# A helical minibinder on a bacterial PH domain-containing protein

The surface covered by the binder was made of a helix, neighbouring strands and a loop, with both nonpolar and charged side chains on show. It belonged to a PH domain-containing protein from Clostridiales Family XVII. Incertae Sedis, and the sequence used may be just one domain of that protein.

Target sequence: MADAPTPIMFAIVTTDKDAVHGGMAPVFVAPNEIERDRVAMWLSRITNAIVHDLHNGTVILTVNQSEPG

Starting binder: SKELEELLRELRKLLGGNFQARLMYKIIRYFYEEYGPNEKFREALIKAAKKLVKLARELKSAKSPEASAKILREAVDAINELFADINKIEEEQ

The predicted pose of the binder on its target:
Amino acid sequence: MADAPTPIMFAIVTTDKDAVHGGMAPVFVAPNEIERDRVAMWLSRITNAIVHDLHNGTVILTVNQSEPG
Amino acid sequence: SKELEELLRELRKLLGGNFQARLMYKIIRYFYEEYGPNEKFREALIKAAKKLVKLARELKSAKSPEASAKILREAVDAINELFADINKIEEEQ
């Protein structure tokens, strides 16, 4: 609430590993969108991350640096 | 499971402050807390934890950024396999 946190991309979940270069972020691969979304849900629960759908088979997860859990 | 608790303790010791490595530990810990009593889930968690401990030891010995990056990609692969195993076990129930 107090500070406006900067979102940081920490993970990528995709159905097409060849379309994605994660660089510093881990890239998780799922065989279909249903399993992709479940993986994204699990990661969101574990880390309080926000899921952003890129509408090309890939979703990204961001976390706020200053938010504890 | 005593075996899984020992693997998780070993993994925690090996990981240091690397954010991606701590994420891998948190993933296994989360599933242990959620599914730990179920034998099929526990077996999948042990398999993943063993791979991660081995990779964490290799990471400590890595001599180059390229070697470290390869090891981290293998760790992500191990977690992908865990996600697939969990999905399959849940579908069987």
């Amino acid at each position: 609430m107090a500070d406006a946190p900067t979102p940081i991309m920490f993970a990528i979940v995709t159905t097409d590993k060849d379309a994605v270069h994660g660089g510093m972020a881990p890239v998780f691969v799922a065989p279909n969108e249903i399993e992709r979304d479940r993986v994204a849900m699990w990661l969101s629960r574990i880390t309080n991350a926000i899921v952003h759908d890129l509408h090309n088979g890939t979703v990204i997860l961001t976390v706020n640096q200053s938010e504890p859990g | 499971s005593k075996e899984l608790e020992e693997l998780l303790r070993e993994l925690r010791k090996l990981l240091g402050g690397n954010f991606q490595a701590r994420l891998m530990y948190k993933i296994i810990r989360y599933f242990y807390e959620e599914y730990g009593p179920n034998e099929k889930f526990r077996e999948a968690l042990i398999k993943a934890a063993k791979k991660l401990v081995k990779l964490a030891r290799e990471l400590k010995s890595a001599k180059s950024p390229e070697a470290s990056a390869k090891i981290l990609r293998e760790a992500v692969d191990a977690i992908n396999e865990l996600f697939a195993d969990i999905n399959k076990i849940e579908e069987e129930q």

The 93-residue minibinder faced the target with its helices 2 and 4. All structures and binding outcomes here were computed rather than measured. Each trial added mutations to the best design so far, called the parent, and was compared with it.

## Helix 4 and its neighbours

Trial 1 introduced M24Q/F31Y/F83L/E90R. Binder M24 had no stable contact, F31 lay against target W42, F83 sat among target F28, V39, W42 and L43, and E90 formed a salt bridge with target R38. The combination greatly weakened predicted binding, and no reliable binding mode emerged. Shrinking F83 and placing a positive charge near target R38 were both plausible causes, but neither was tested alone.

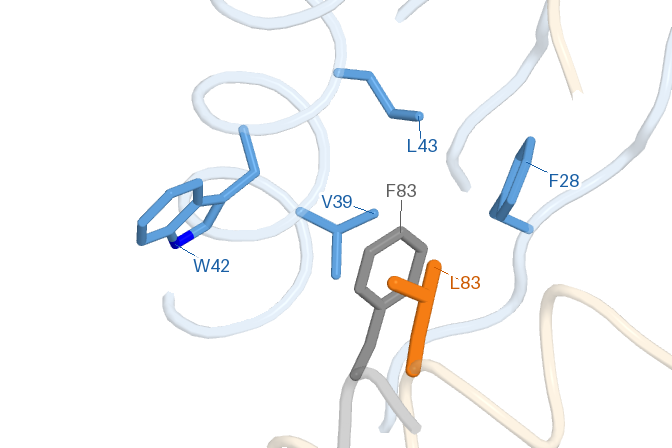
Binder F83L is shown with target F28, V39, W42 and L43, with the old side chain gray, the new one orange and target residues blue. Here and below, any dashes link polar atoms that lie close in one sampled model; the text counts only contacts that most of the models share.

Trial 2 made K70R, at a helix 4 lysine with no lasting hold on the target. When it was introduced into the parent, predicted binding was essentially unchanged. The arginine kept the same charge and likewise made no stable contact. The starting design remained the parent.

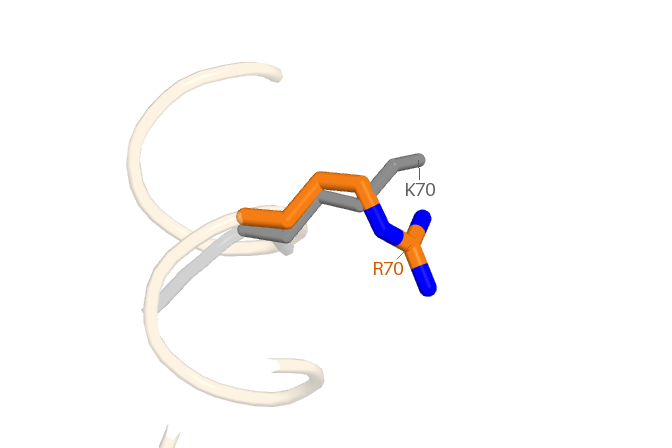
Binder K70R is shown, with no target residue near enough to draw.

Trial 3 combined F31Y/I79M/F83W/N87H. Binder F31 and F83 had the contacts just described, I79 rested on target F28, and N87 touched target E35 and W42 while hydrogen bonding to R38. These substitutions sharply reduced predicted affinity, and the binder could not be placed with confidence. Tryptophan may have been too bulky for position 83, although any of the mutations could have contributed.

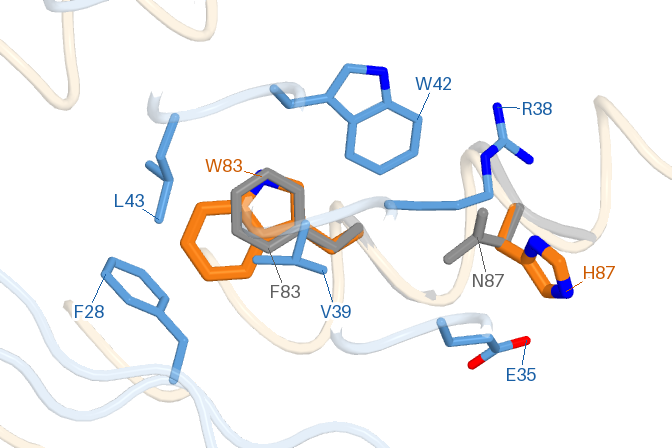
Binder F83W and N87H are overlaid on the parent's pose, beside target F28, E35, R38, V39, W42 and L43.

## The beginning of helix 2

Trial 4 tested R22Y, where the binder's arginine had no stable target contact. There was reason to expect much weaker binding. The tyrosine reached target P68, near the end of the chain, but binder I27 lost target L43, N80 lost its hydrogen bond to the backbone of target V29, and N87 no longer rested against target E35. The new peripheral contact may have come at the price of a poorer fit elsewhere.

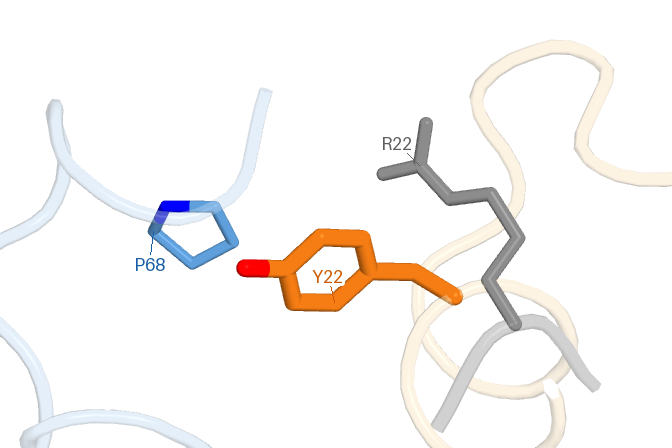
Binder R22Y is shown with target P68.

Trial 5 made F19P, replacing a binder phenylalanine that leaned on target F10. It made predicted binding stronger, and the variant became the parent. The proline had no steady contact with the target, so contacts did not explain the gain. Proline is often well suited to the first turn of a helix, and it may have helped fix the local backbone.

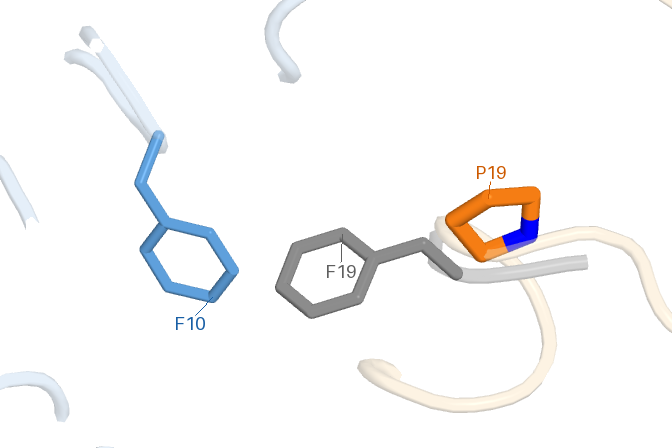
Binder F19P is shown with target F10.

## Facing the target's helix

Trial 6 introduced N87D. In the new parent, binder N87 hydrogen bonded to target E35 and R38 and touched E35 and W42. The mutation greatly weakened predicted binding. The aspartate formed a salt bridge with target R38 but gave up the other partners, while binder Q20 lost its bond to the backbone of target M24 and F83 lost target L43. Asparagine can both donate and accept hydrogen bonds, whereas aspartate only accepts them and probably made a poor neighbour for the acidic target E35.

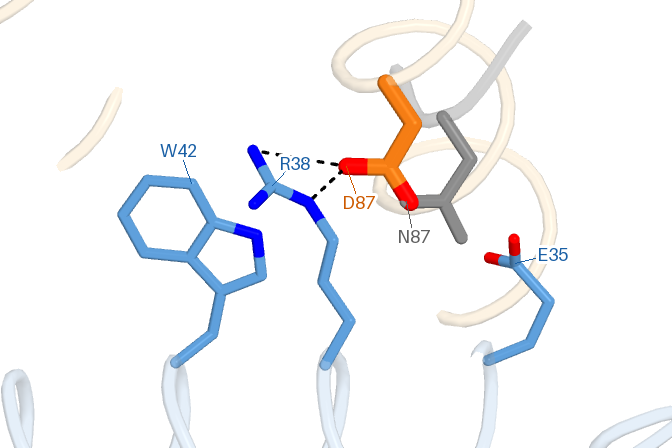
Binder N87D is shown with target E35, R38 and W42.

Trial 7 made F83A, removing the binder ring that sat among target F28, V39, W42 and L43. With this mutation in the parent, predicted binding was far weaker, and no dependable pose was found. Alanine presumably left a hollow in the middle of the nonpolar interface.

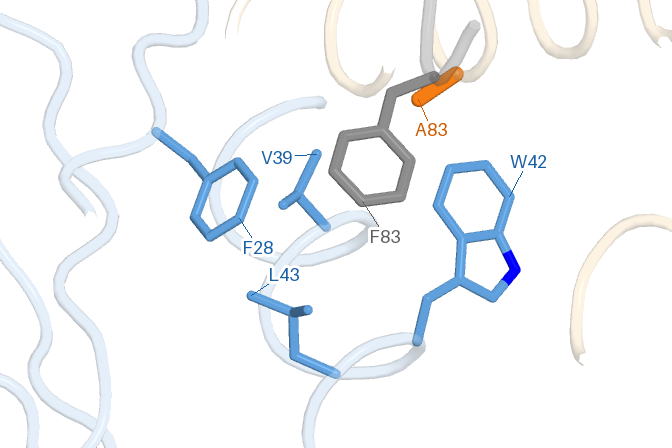
Binder F83A is overlaid on the parent's pose, with target F28, V39, W42 and L43.

Trial 8 tested I27V, at a helix 2 isoleucine touching target L43 and I46. The substitution reduced predicted affinity. Valine, one carbon smaller, kept target I46 but fell short of L43. Binder Y30 picked up target R45 and F83 picked up target I46, but these apparently did not make up for the lost reach.

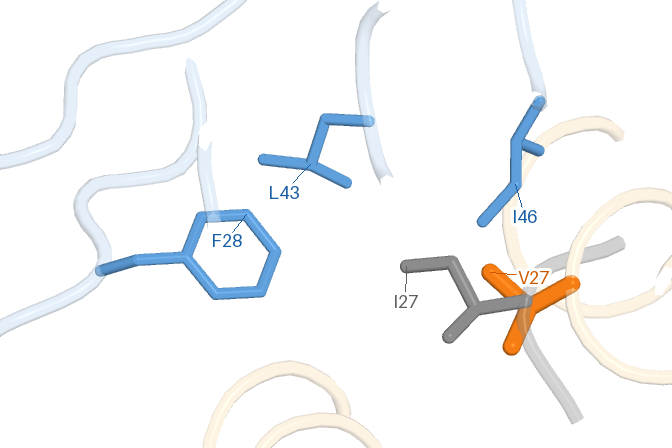
Binder I27V is shown with target F28, L43 and I46.

Trial 9 made F31W, where the binder's phenylalanine lay against target W42. Binding was expected to be much weaker. The tryptophan still touched W42, so the contacts alone did not account for the drop. Its larger ring may have crowded the space between the helices. The F19P design remained the parent.

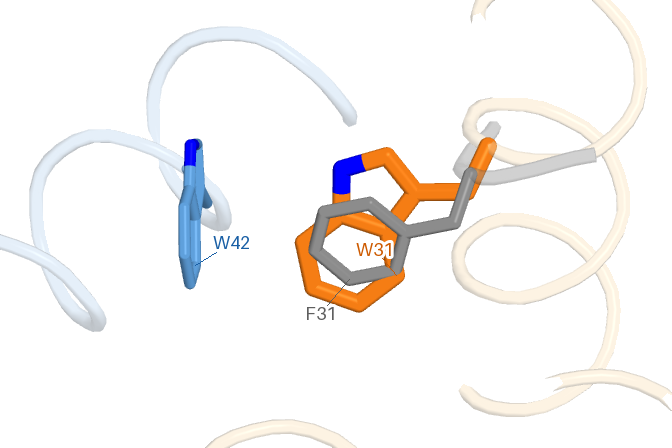
Binder F31W is shown with target W42.

## The flanks of target W42

Trial 10 combined F31L/Y35F/N80L/E90L. Binder F31 touched target W42, Y35 had no stable contact, N80 lay on target F28 and hydrogen bonded to the backbone of V29, and E90 paired with target R38. Together they made predicted binding stronger, and all were carried forward in the new parent.

Binder L31, F35 and L90 now all met target W42, and L80 lay across target F28 and V39. Elsewhere, binder M24 gained target P26, K26 gained target T47, and Y30 hydrogen bonded to target R45. Binder F83 left target F28, and N87 exchanged its hydrogen bond to target R38 for one to W42. Broader nonpolar coverage probably outweighed the lost polar bonds, though no single mutation could be credited.

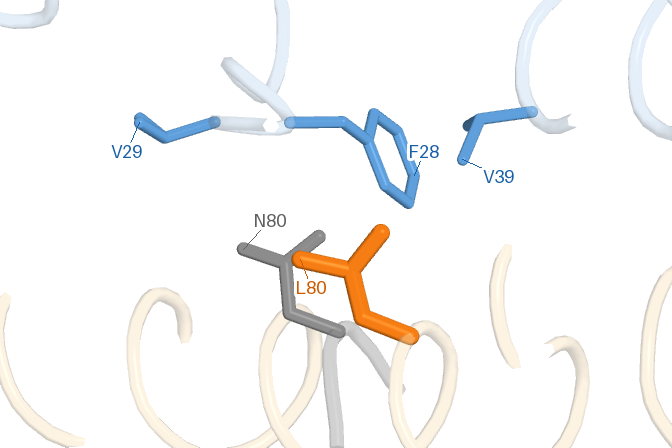
Binder N80L is shown with target F28, V29 and V39.

Trial 11 tried I27V in this parent, where binder I27 still spanned target L43 and I46. The mutation weakened predicted binding. Valine again retained only I46, and binder M24, K26 and E34 lost target P26, T47 and R45, respectively. New contacts from binder L23 to target F28 and Y30 to target R45 did not compensate. The same result in two backgrounds suggested that isoleucine's extra length mattered.

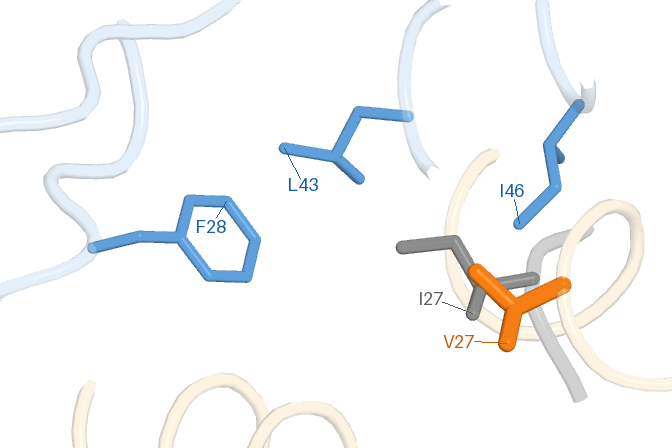
Binder I27V is shown with target F28, L43 and I46.

Trial 12 introduced I27L/E34D/F35L/F83Y. Binder I27 touched target L43 and I46, E34 formed a salt bridge with target R45, F35 met target W42, and F83 now sat among target V39, W42, L43 and I46. When these entered the parent, predicted binding was greatly weakened, with no trustworthy pose. Each swap looked conservative, but together they reshaped much of the surface facing the target's helix.

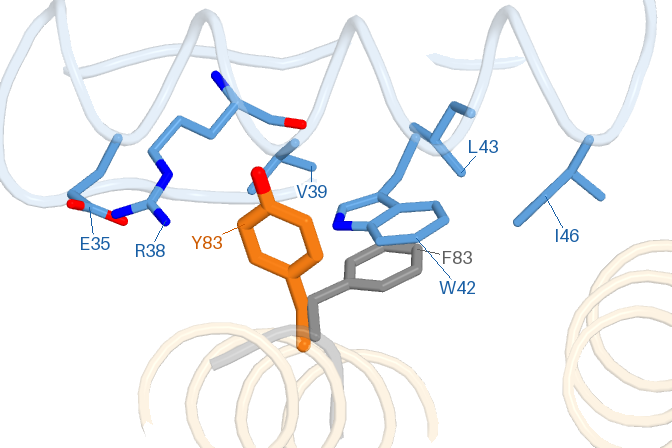
Binder F83Y is overlaid on the parent's pose, with target E35, R38, V39, W42, L43 and I46.

## The loop edge and helix 3

Trial 13 made Q20N/A21L/I27V/E91A. Binder Q20 hydrogen bonded to the backbone of target M24 and touched target M24 and P26, while A21 had no stable partner. Binder I27 spanned target L43 and I46, and E91 paired with target R38. The substitutions reduced predicted affinity. The shorter N20 kept only target P26, V27 kept only target I46, and L21 and A91 made no lasting contact. Because I27V alone had caused a similar decline, the cost of the other mutations was unclear.

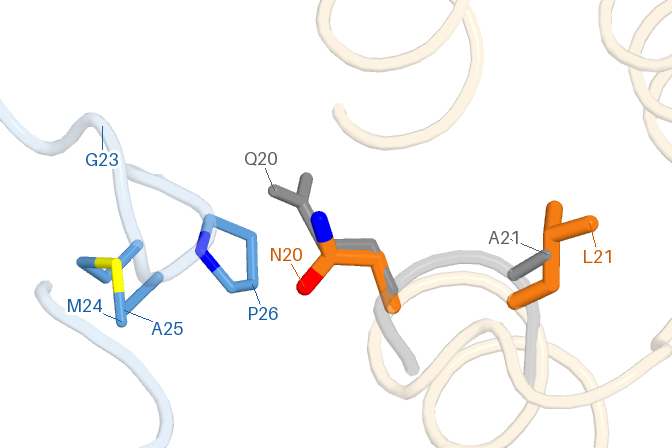
Binder Q20N and A21L are shown with target G23, M24, A25 and P26.

Trial 14 tested E58K, at a helix 3 glutamate with no stable target contact. Binding was expected to be neither stronger nor weaker, and the parent was retained. The lysine also stayed clear of the target, which probably explained why even a charge reversal was tolerated.

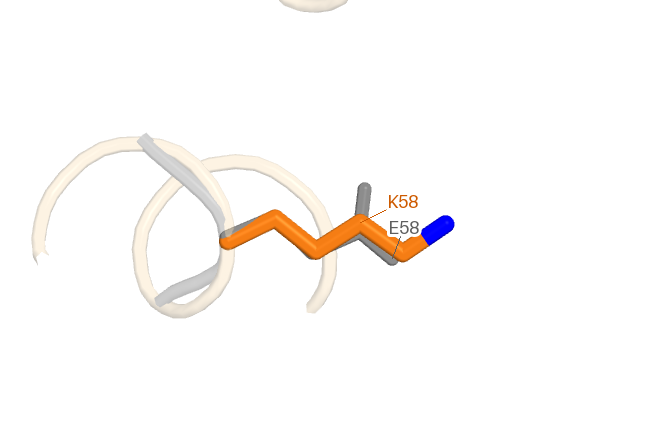
Binder E58K is shown, with no target residue within drawing range.

## Binder position 83 and its surroundings

Trial 15 combined Q20A/E34D/F83Y/L90Y. Binder Q20 held the target loop at M24 and P26, E34 paired with target R45, F83 sat among target V39, W42, L43 and I46, and L90 covered target W42. The set made predicted binding much weaker. The pose shifted, with Y83 hydrogen bonding to target E35 and losing L43 and I46. Binder A20 kept only target P26, D34 and Y90 had no stable partners, and F35, I86 and N87 all lost target W42. The hydroxyl may have drawn the ring toward a polar partner, though the other mutations clouded that reading.

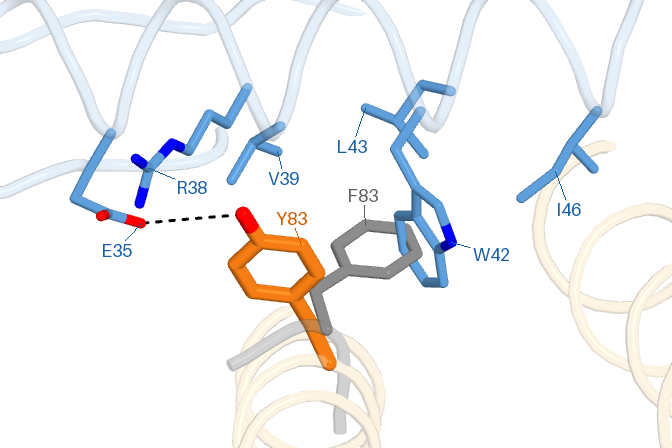
Binder F83Y is shown with target E35, R38, V39, W42, L43 and I46.

Trial 16 introduced L23I/K26Y/F83Y/L90H. Binder L23 touched target F10, K26 lay along target I46 and T47, F83 occupied its nonpolar site, and L90 met target W42. The combination greatly weakened predicted binding. Binder I23 added target P26, and Y26 turned to target F10 and the backbone of P68. However, Y83 again lost target L43 and I46, H90 made no stable contact, and Q20 switched its backbone bond from target M24 to G23. Gains at the edge apparently could not offset losses along the target's helix.

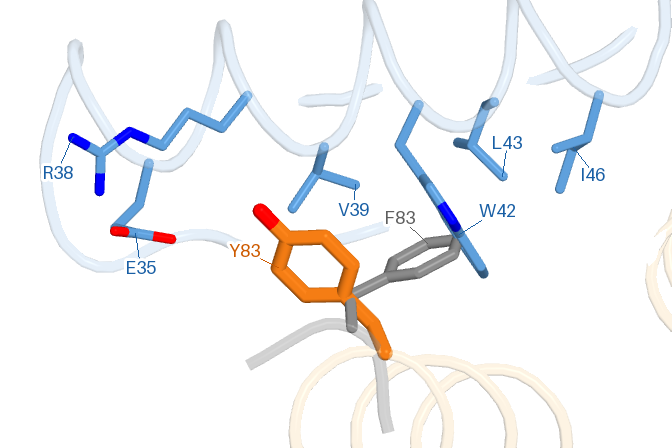
Binder F83Y is shown among target E35, R38, V39, W42, L43 and I46.

Trial 17 made F83Y alone, adding a hydroxyl to the ring that touched target V39, W42, L43 and I46. With only this mutation in the parent, predicted binding was greatly weakened. The tyrosine kept just V39 and W42, while binder K26, E34 and F35 lost target T47, R45 and W42, respectively. Burying a hydroxyl without a partner is costly, and the ring probably could not seat as before. This mutation could by itself have accounted for the large drops in trials 12, 15 and 16.

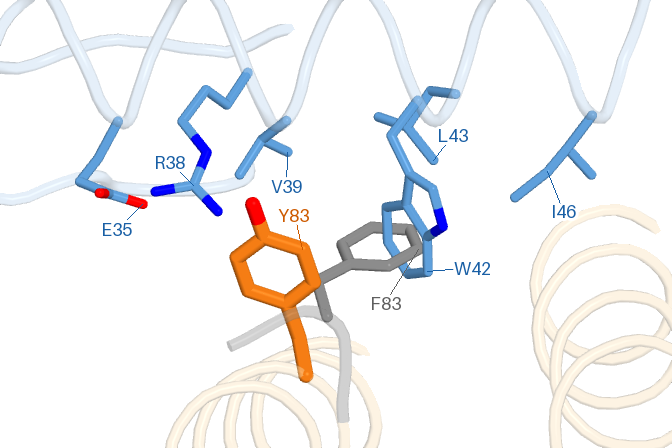
The single binder mutation F83Y is shown with target E35, R38, V39, W42, L43 and I46.

## The polar rim

Trial 18 combined Y25E/E74K/N87D/E91A. Binder Y25 and E74 had no stable contacts, N87 hydrogen bonded to target W42, and E91 formed a salt bridge with target R38. The substitutions reduced predicted affinity. Binder E25, K74 and A91 had no lasting partners. The new D87 kept the bond to target W42 and paired with R38, but sat close to the like charge of target E35. That repulsion fitted the loss in trial 6, although the decline here was smaller and its cause was not isolated.

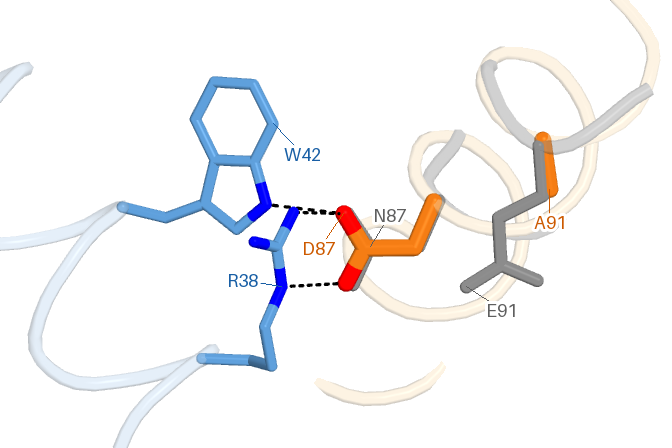
Binder N87D and E91A are shown with target R38 and W42.

Trial 19 made Q20H/M24A/I27V/E91A. Binder Q20 bonded to the backbone of target M24, binder M24 rested on target P26, I27 spanned target L43 and I46, and E91 paired with target R38. There was reason to expect much weaker binding. Binder H20 kept only target P26, V27 kept only target I46, A24 and A91 lost their partners, and K26 lost target T47. The drop exceeded that of trial 13, which shared I27V/E91A, suggesting an added cost from the mutations facing the loop.

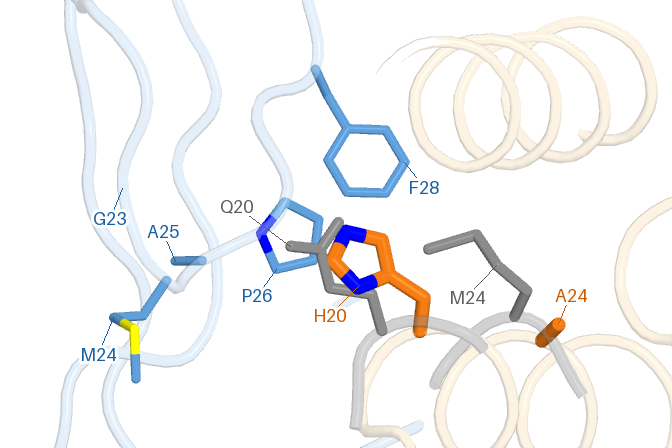
Binder Q20H and M24A are shown with target G23, M24, A25, P26 and F28.

## The whole interface

The best design came from trial 10 and carried F19P/F31L/Y35F/N80L/E90L. Its interface was modelled with confidence, and its predicted binding was far better than that of the start.

Final binder: SKELEELLRELRKLLGGNPQARLMYKIIRYLYEEFGPNEKFREALIKAAKKLVKLARELKSAKSPEASAKILREAVDAILELFADINKILEEQ

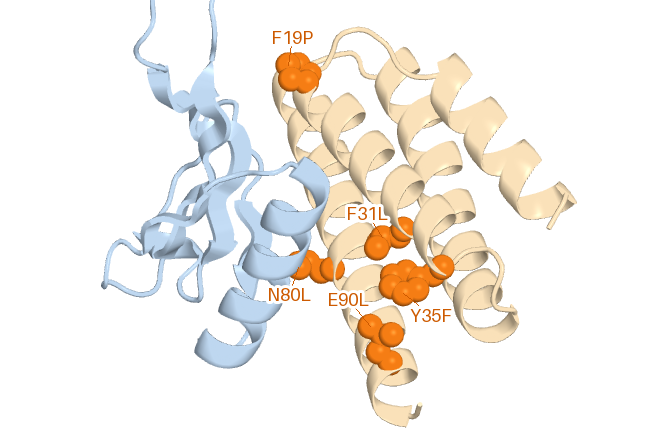
The final complex is shown with the target pale blue, the binder pale orange and side chains that differ from the start as orange spheres.

The predictions favored a closely fitted nonpolar centre against the target's helix. Binder position 83 was best served by phenylalanine among target V39, W42, L43 and I46, and position 27 by isoleucine, which reached target L43. Binder L31, F35, I86 and L90 surrounded target W42, while V76, I79 and L80 covered target F28 and L23 met target F10. Proline was favored over phenylalanine at binder position 19, despite making no steady contact.

At the rim, the favored design used binder Q20 to bond to the target loop's backbone, with binder M24 and K26 resting on target P26 and T47. Neutral N87 bonded to target W42, Y30 and E34 engaged target R45, and E91 paired with target R38. Most of these rim residues were never tested singly, so their individual worth was less certain.

The predictions argued against alanine or tyrosine at binder position 83, valine at 27, tryptophan at 31, tyrosine at 22 and aspartate at 87, beside target E35. In general, they favored nonpolar side chains sized to the space around target W42 and L43, with polar groups kept to the edges.